Editing a minibinder against a Luteococcus oxidoreductase

A proline, set between a histidine and a leucine in a loop near the end of the chain, marked the site on this target, NADH-FMN oxidoreductase from Luteococcus. Everything said here about structures and binding rests on computed predictions, not measurements.

Target sequence: MPTGVVLVAAERADQPVGLLASSFSSVSLEPPLVQVSIMRSSSTWPLLRTAPRWGISLLGADDGGQLSALSAPAAQRFDAIETHRAEGGALLLPGSPLRLIVEPHTEVEAGDHVLLLLSVLGIEHDSSIHPLVLHDRTARRLAA

Starting binder, 64 residues: SIMPLYTKEEKKEMYRIVFKYEVEMYQDTFDYLIKQGLGNSEEYKALLASFEELVKDFEETQAQ

A model of the two together, with the target as the first chain:
Amino acid sequence: MPTGVVLVAAERADQPVGLLASSFSSVSLEPPLVQVSIMRSSSTWPLLRTAPRWGISLLGADDGGQLSALSAPAAQRFDAIETHRAEGGALLLPGSPLRLIVEPHTEVEAGDHVLLLLSVLGIEHDSSIHPLVLHDRTARRLAA
Amino acid sequence: SIMPLYTKEEKKEMYRIVFKYEVEMYQDTFDYLIKQGLGNSEEYKALLASFEELVKDFEETQAQ
């Protein structure tokens, strides 16, 4: 199943915190849920987990520089990345094709990953921007 | 501006917006497989079956 690449991000202690995931999909209409998977070994997940709200931003097809920057070690991910702060400290990528404000609903341990069910609180999109699609091998790169 | 999700119609609209991007990702992947000469592969057939299930689930969701 093909998936896009999303940034999951929030502000903690006035700093951006976020990671990339490639397992984003819709789950439920009522309640409105989406899902992502995060490696349990992620050094970013413990910080992100403490936030009450998260932003999910789908990367666009022309965002190769953002993909590269956000794949860097945690300390450097946002050095050249502009974010928009939404309610509850959720961070969004301006100009991305799809932007969600979410809150944690359920965490499920799934082997070396945590599956996150997320309640969607708000949505914004730009239909003129096509999503970035990764084929086969790149999900392994993002998970590292 | 950000659309909140209070009403059933707003939630249906959110689902339609996400579905549109899911369809775009499938279309891009079909095109990629055809370009690689894999249009008759087992991978292509599996992708098509998966896409048909996505569309079926979407239609059922919207009928509520």
């Amino acid at each position: 199943m093909p998936t896009g690449v999303v940034l999951v991000a929030a502000e903690r202690a006035d700093q951006p915190v976020g990671l990339l995931a490639s397992s984003f999909s819709s789950v439920s209409l009522e309640p409105p849920l989406v899902q992502v998977s995060i490696m349990r070994s992620s050094s970013t997940w413990p910080l992100l987990r403490t936030a009450p709200r998260w932003g999910i931003s789908l990367l666009g097809a022309d965002d190769g520089g953002q993909l590269s920057a956000l794949s860097a070690p945690a300390a450097q991910r946002f050095d050249a990345i502009e974010t928009h702060r939404a309610e509850g400290g959720a961070l969004l990528l301006p100009g991305s094709p799809l932007r969600l404000i979410v809150e944690p609903h359920t965490e499920v341990e799934a082997g070396d990953h945590v599956l996150l069910l997320l309640s969607v609180l708000g949505i914004e999109h730009d239909s003129s921007i096509h999503p970035l699609v990764l084929h086969d091998r790149t999900a392994r790169r993002l998970a590292a | 501006s950000i659309m909140p999700l209070y009403t059933k119609e707003e939630k249906k609209e959110m689902y339609r917006i996400v579905f549109k991007y899911e369809v775009e990702m499938y279309q891009d992947t079909f095109d990629y497989l055809i370009k690689q000469g894999l249009g008759n592969s087992e991978e292509y057939k599996a992708l098509l079956a998966s896409f048909e299930e996505l569309v079926k689930d979407f239609e059922e969701t919207q009928a509520q």

That proline, the target's P131, lay against the first of the binder's two helices. The binder's opening loop ran beside the target strand from V120 to E124, and its second helix reached target P2 and L29. Each candidate was compared with the baseline, the best design up to that point. All edits were to the binder.

The Y32F variant was built from the starting design and was predicted to be neither a stronger nor a weaker binder. In the first helix, phenylalanine kept the tyrosine's contact with target H135 and added A139, while binder L38 reached target L142. The hydroxyl appeared dispensable, and the baseline stayed as it was.

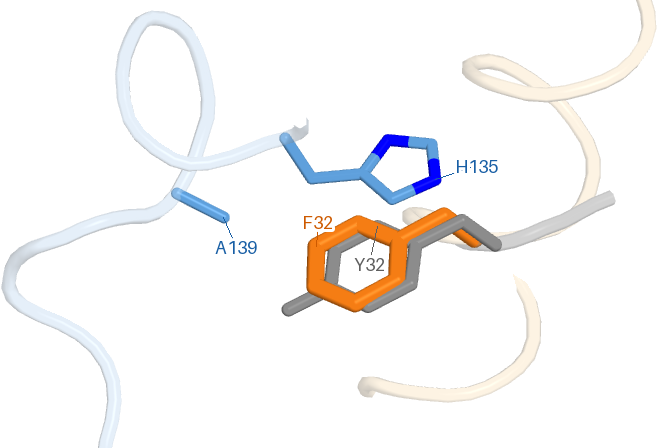
Y32F beside target H135 and A139, with the old side chain in gray, the new one in orange and target residues in blue. Throughout, dashed lines are the polar contacts of just the one model drawn; the text counts only contacts that most of the models share.

Next to the baseline, Y21F was predicted to bind better. This first-helix tyrosine had lain against target L58, P97, L98 and P131, hydrogen bonding to the backbone of P97 and D126. Phenylalanine gave up those bonds, kept the nonpolar contacts and added H125. A partly buried hydroxyl must repay the cost of leaving water, and this one perhaps did not. Although binder E24 lost its bond to target H130 and binder M25 left L58, Y21F became the baseline.

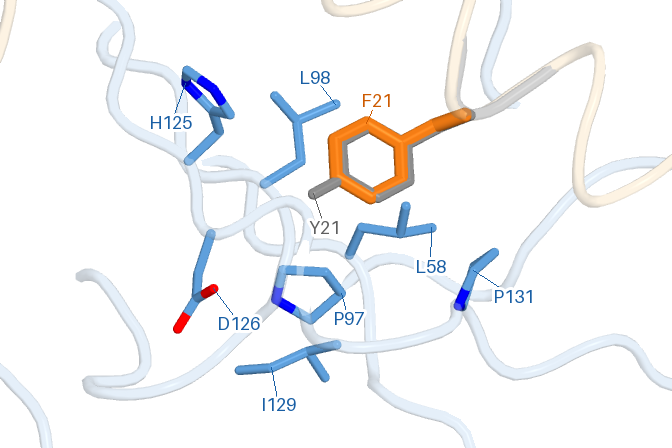
Y21F among target L58, P97, L98, H125, D126 and P131.

Calculations indicated that F21W+E22D+Y32P strongly disfavored complex formation. No reliable placement of the binder emerged, so there were no new contacts to read. Tryptophan may have crowded the pocket around position 21, and proline may have disrupted the helix, but neither was tested alone.

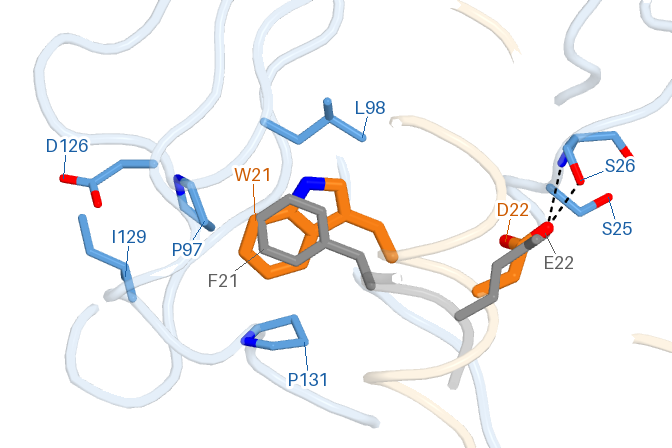
F21W and E22D with target S25, S26, P97, L98 and P131.

Put simply, M14L+Y26F+E43I made the modelled binder stick far less tightly. In the first helix, L14 kept target V120 and I123 but lost the methionine's contact with P32, while F26 lay against M1 as well as P2. Position 43, in the second helix, had no lasting partner before or after. Binder L5 also lost its backbone hydrogen bond to target L121, suggesting a loosened opening loop, though no single edit could be blamed.

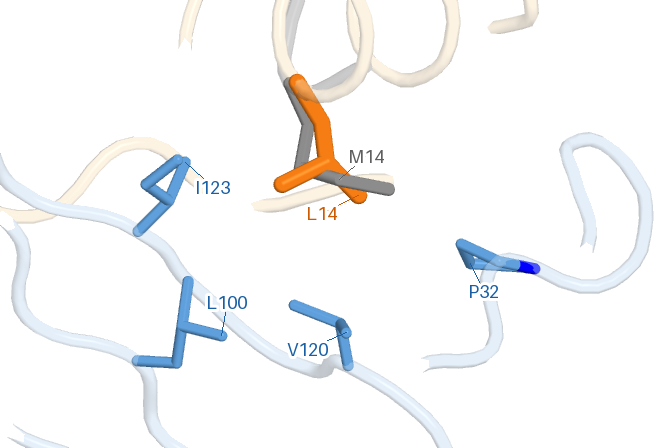
M14L near target P32, L100, V120 and I123.

The T61F variant came out as a weaker binder in the prediction. Near the end of the second helix, threonine had touched target L29, and the larger ring spread onto V27 and S28 too. At the chain's other end, binder I2 lost target I123. These contacts did not clearly explain the decline.

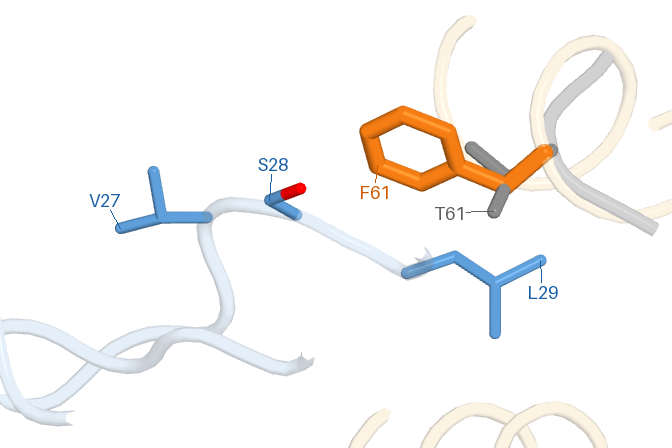
T61F beside target V27, S28 and L29.

Compared with the baseline, I2N was expected to bind worse. Isoleucine in the opening loop had covered target I101, G122, I123 and E124, whereas asparagine found no stable partner. Binder S1 and M3 lost their backbone bonds to target E124 and I123, and the loop settled differently, with M3, P4 and Y6 meeting target L121. The nonpolar side chain had probably helped hold the loop in register with the strand.

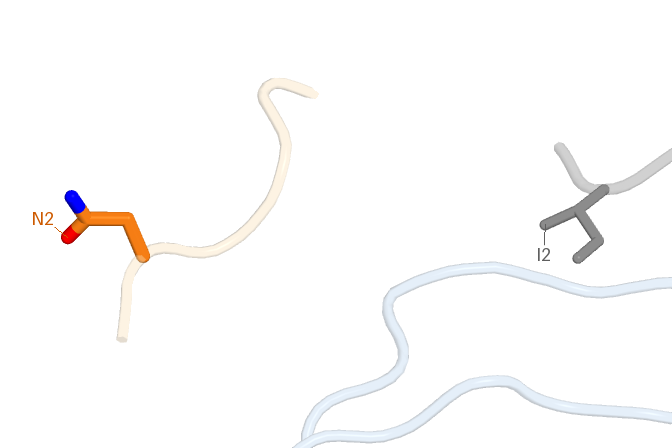
I2N, with the old binder superimposed on the new pose.

The calculations weighed heavily against complex formation with L5F+E24Y+Y32L. In the opening loop, F5 lay along target V120 to I123 but lost the leucine's contact with P32 and its backbone bond to L121. Y24 kept target P131, added V133 and hydrogen bonded to H130, while L32 still met H135. The lost anchoring at position 5 was a plausible cause, although the edits were not separated.

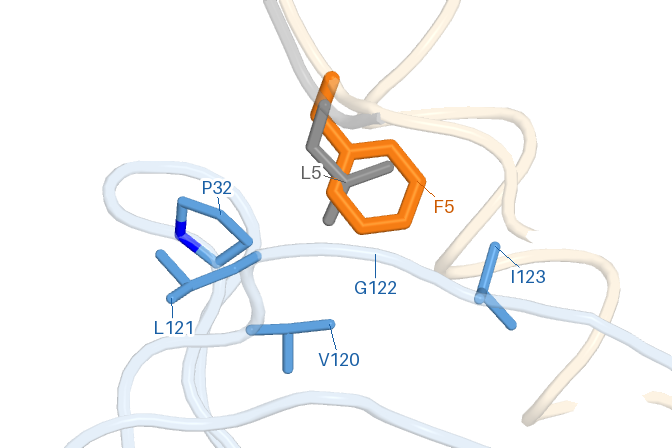
L5F with target P32 and the strand from V120 to I123.

E43K left the binder's predicted grip about as it was. Glutamate had made no persistent contact in the baseline, and lysine formed a salt bridge with target D136. Such pairs often gain little when water competes for both charges, which may have applied here. The edit was not kept.

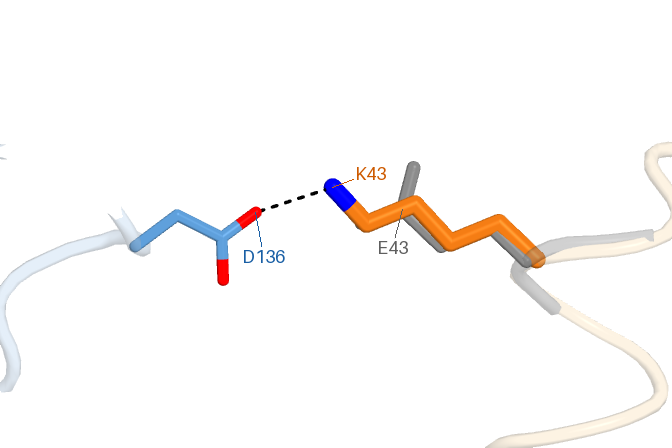
E43K and target D136.

Built from the same baseline, E24A was computed to be neither stronger nor weaker. Alanine touched target P131 just as glutamate had, suggesting that the long acidic side chain contributed little at this point on the first helix. The baseline was unchanged.

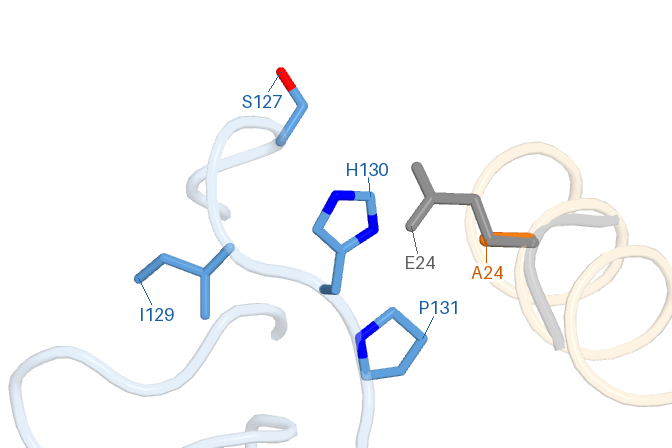
E24A near target S127, I129, H130 and P131.

Next to the baseline, I2M+L5Y+E43D was predicted to bind far worse. M2 left the target strand and only grazed E87, Y5 lost the leucine's hold on P32, V120 and L121, and D43 remained unpartnered. The backbone bonds from binder S1 and M3 disappeared, and binder Y6 took over target L121. This resembled the slippage seen with I2N, pointing toward the loop edits without distinguishing between them.

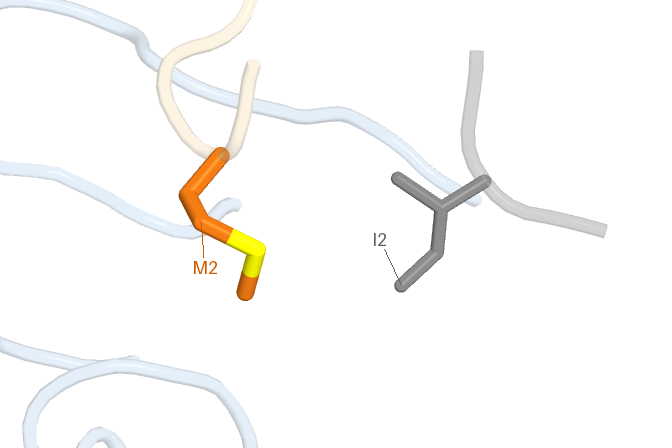
I2M, with the old binder overlaid on the new pose.

Calculations indicated that M25I favored complex formation. Midway along the first helix, methionine had touched target P131 and V133. Isoleucine kept both and also reached P2, T3 and G4 at the start of the target chain. Its branched, less flexible side chain probably fitted more snugly between the two target segments. M25I joined Y21F in the baseline.

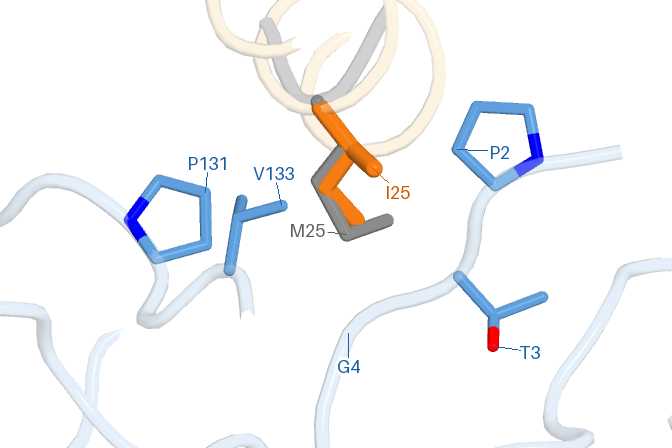
M25I among target P2, T3, G4, P131 and V133.

In the model, M3L+D28W+T61I made the binder stick less tightly. L3 preserved the side-chain and backbone contacts with target I123, and I61 still met L29. In the first helix, W28 kept target V133 and reached R140 and L142, but surrendered the aspartate's hydrogen bond to H135. Binder E43 bonded to that histidine instead. The exchange at position 28 was the most visible change, though its cost was not isolated.

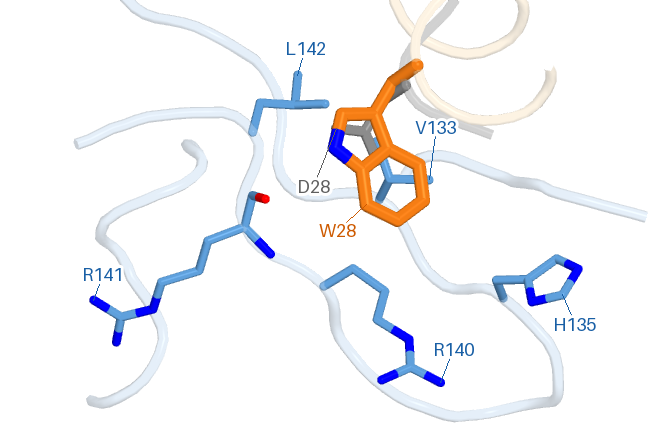
D28W with target V133, H135, R140 and L142.

The L5V variant was a weaker predicted binder than the baseline. Leucine had rested against target P32 and V120 with its backbone bonded to L121, and valine held none of these. Binder M3 lost target I123, binder I2 lost E124, and binder Y6 again moved onto L121. The shorter side chain seemed less able to keep the loop seated.

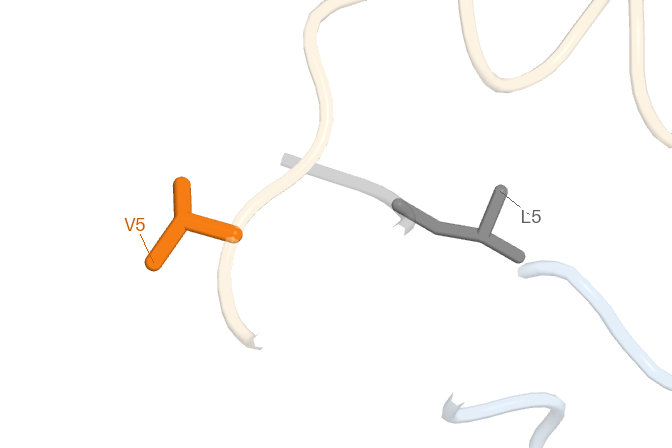
L5V, with the old binder placed over the new pose.

Set against the baseline, E22D was expected to bind about equally well. Glutamate in the first helix had hydrogen bonded to the side chain and backbone of target S26, while the shorter aspartate merely brushed M1. Those bonds were apparently expendable, or were offset by new contacts such as binder K11 with target E30. E22 was retained.

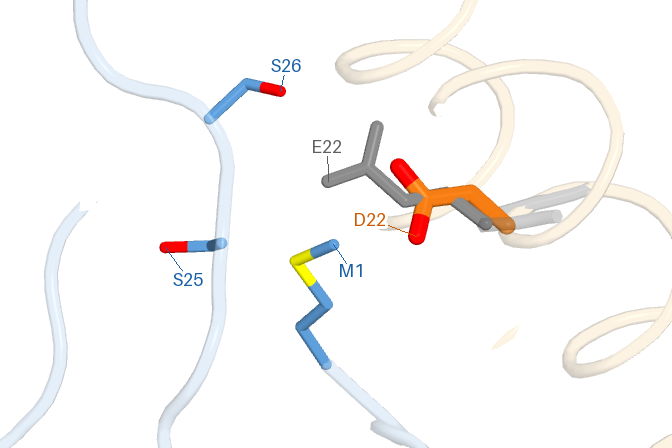
E22D near target M1, S25 and S26.

By calculation, L5V+F21N+Y26N greatly disfavored complex formation. V5 touched target P32 this time but lacked V120 and the bond to L121. N21 kept L58, L98 and P131 while losing P97 and H125, and N26 only skimmed M1 and P2. L5V had already been unfavorable alone, and exchanging aromatic rings for small polar amides on largely nonpolar surfaces probably added to the loss.

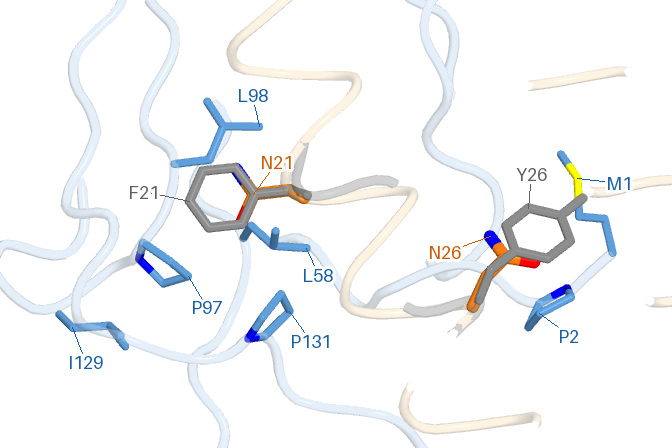
F21N and Y26N with target M1, P2, L58, P97, L98 and P131.

Put simply, F21N+E22I+Y32D was predicted to make the binder stick far less tightly. The modelled complex was too uncertain for contacts to be assigned. The edits removed the ring in the L58 pocket, the hydrogen-bonding group facing target S26 and the ring against H135, and their separate effects remained unknown.

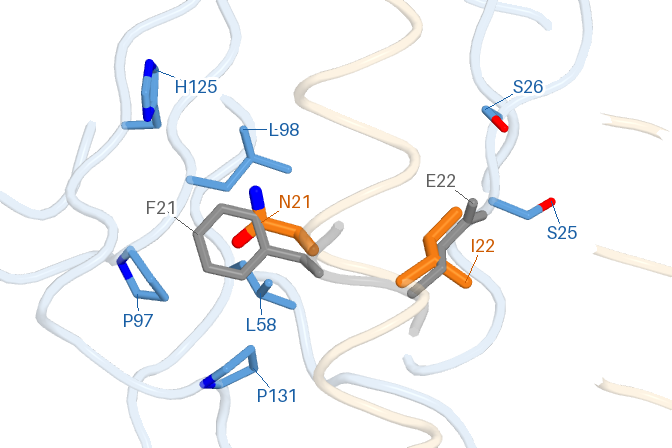
F21N and E22I with target S26, L58, P97, L98, H125 and P131.

The M14Y+K20S+Q62M variant was computed to be a stronger binder than the baseline. Y14 kept the methionine's contacts with target P32 and I123 and added V120. S20 gave up a faint contact with target S127, and M62, previously unengaged, grazed L29. Binder K12, Y15 and V18 lost contacts with target L29, S26 and F24, respectively. Fuller coverage of the nonpolar patch by Y14 was a reasonable but untested explanation, and all three edits entered the baseline.

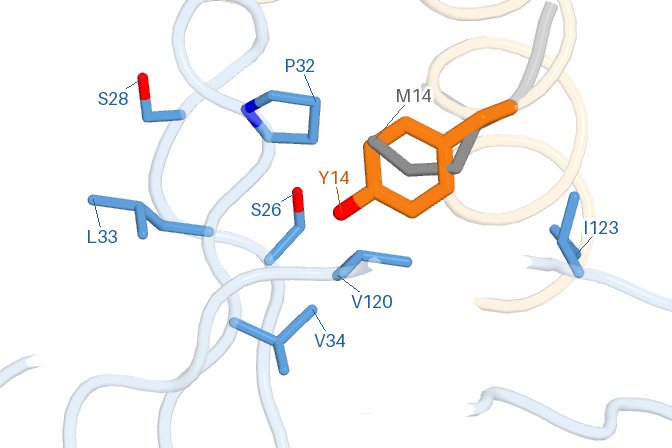
M14Y among target S28, P32, L33, V34, V120 and I123.

Relative to this baseline, E22P was predicted to bind worse. Glutamate by now only brushed target M1, S25 and S26, and proline had no lasting contact. Binder L5 lost its backbone bond to target L121, and binder Y26 lost M1. Since aspartate had been tolerated here, the likelier cause was distortion of the helix by proline, which lacks a backbone hydrogen to donate.

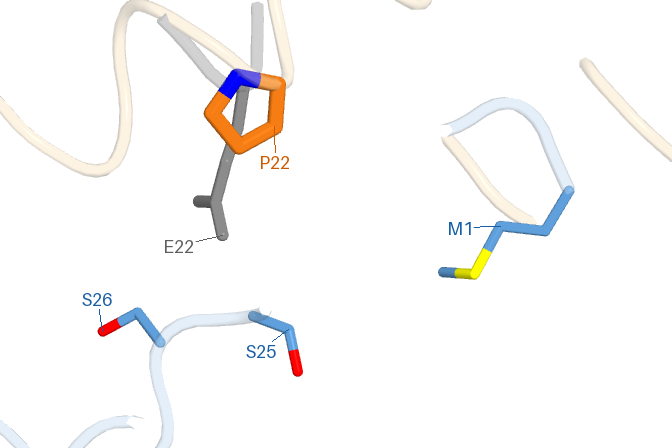
E22P near target M1, S25 and S26.

Calculations indicated that I2F+Y26Q+M62L disfavored complex formation. F2 kept target I101 and E124, left G122 and reached L92, R99 and I123. Q26 still met M1 and P2, and L62 still grazed L29. Binder Y14 gained a hydrogen bond to the backbone of target L33, but L5 lost its bond to L121. A bulkier residue may have shifted the loop, though the other edits could also have contributed.

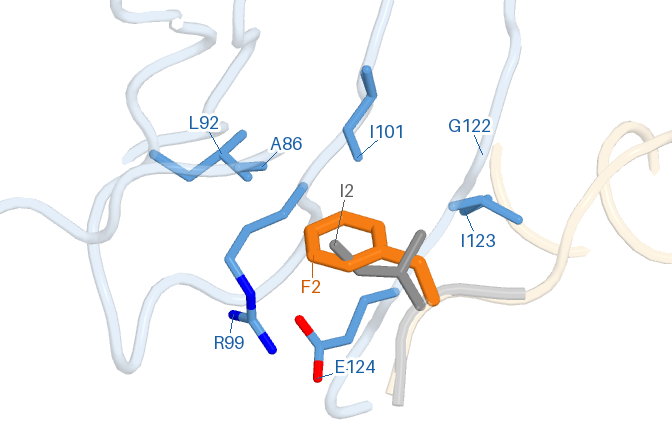
I2F with target L92, R99, I101, G122, I123 and E124.

The best design overall carried M14Y+K20S+Y21F+M25I+Q62M. It was predicted to bind far better than the starting design, with a confidently modelled interface.

Final binder: SIMPLYTKEEKKEYYRIVFSFEVEIYQDTFDYLIKQGLGNSEEYKALLASFEELVKDFEETMAQ

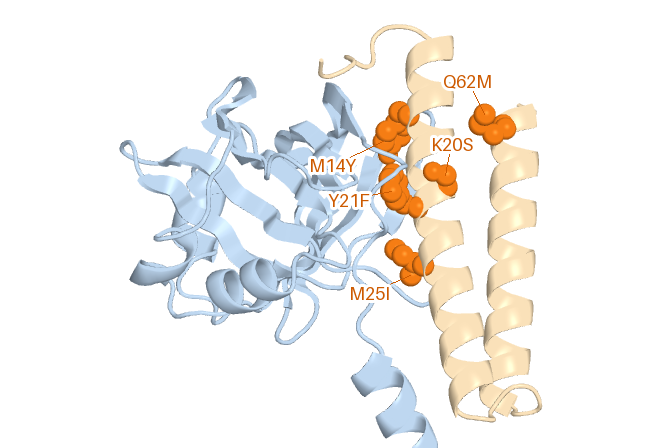
The whole final complex, with the target in pale blue, the binder in pale orange and side chains that differ from the start as orange spheres.

For this target, the predictions favored well-fitted nonpolar side chains on the binder's first helix: phenylalanine at 21 against target L58, P97, L98 and P131, and isoleucine at 25 between the target's first residues and P131 and V133. Tyrosine at 14, over target P32, V120 and I123, belonged to a favorable combination. They also favored keeping I2 and L5, with the backbones of binder M3 and L5 bonded to target I123 and L121. Binder Y26 against target M1 and P2, and D28 bonded to H135, were worth retaining on weaker evidence, having been replaced only in combinations.

Aspartate at 22, alanine at 24, phenylalanine at 32 and lysine at 43 made little predicted difference. The predictions argued against asparagine at 2, valine at 5, proline within the first helix and a bulky ring at 61. Extra contacts alone did not ensure improvement, and candidates that unseated the opening loop from the target strand consistently fared worse.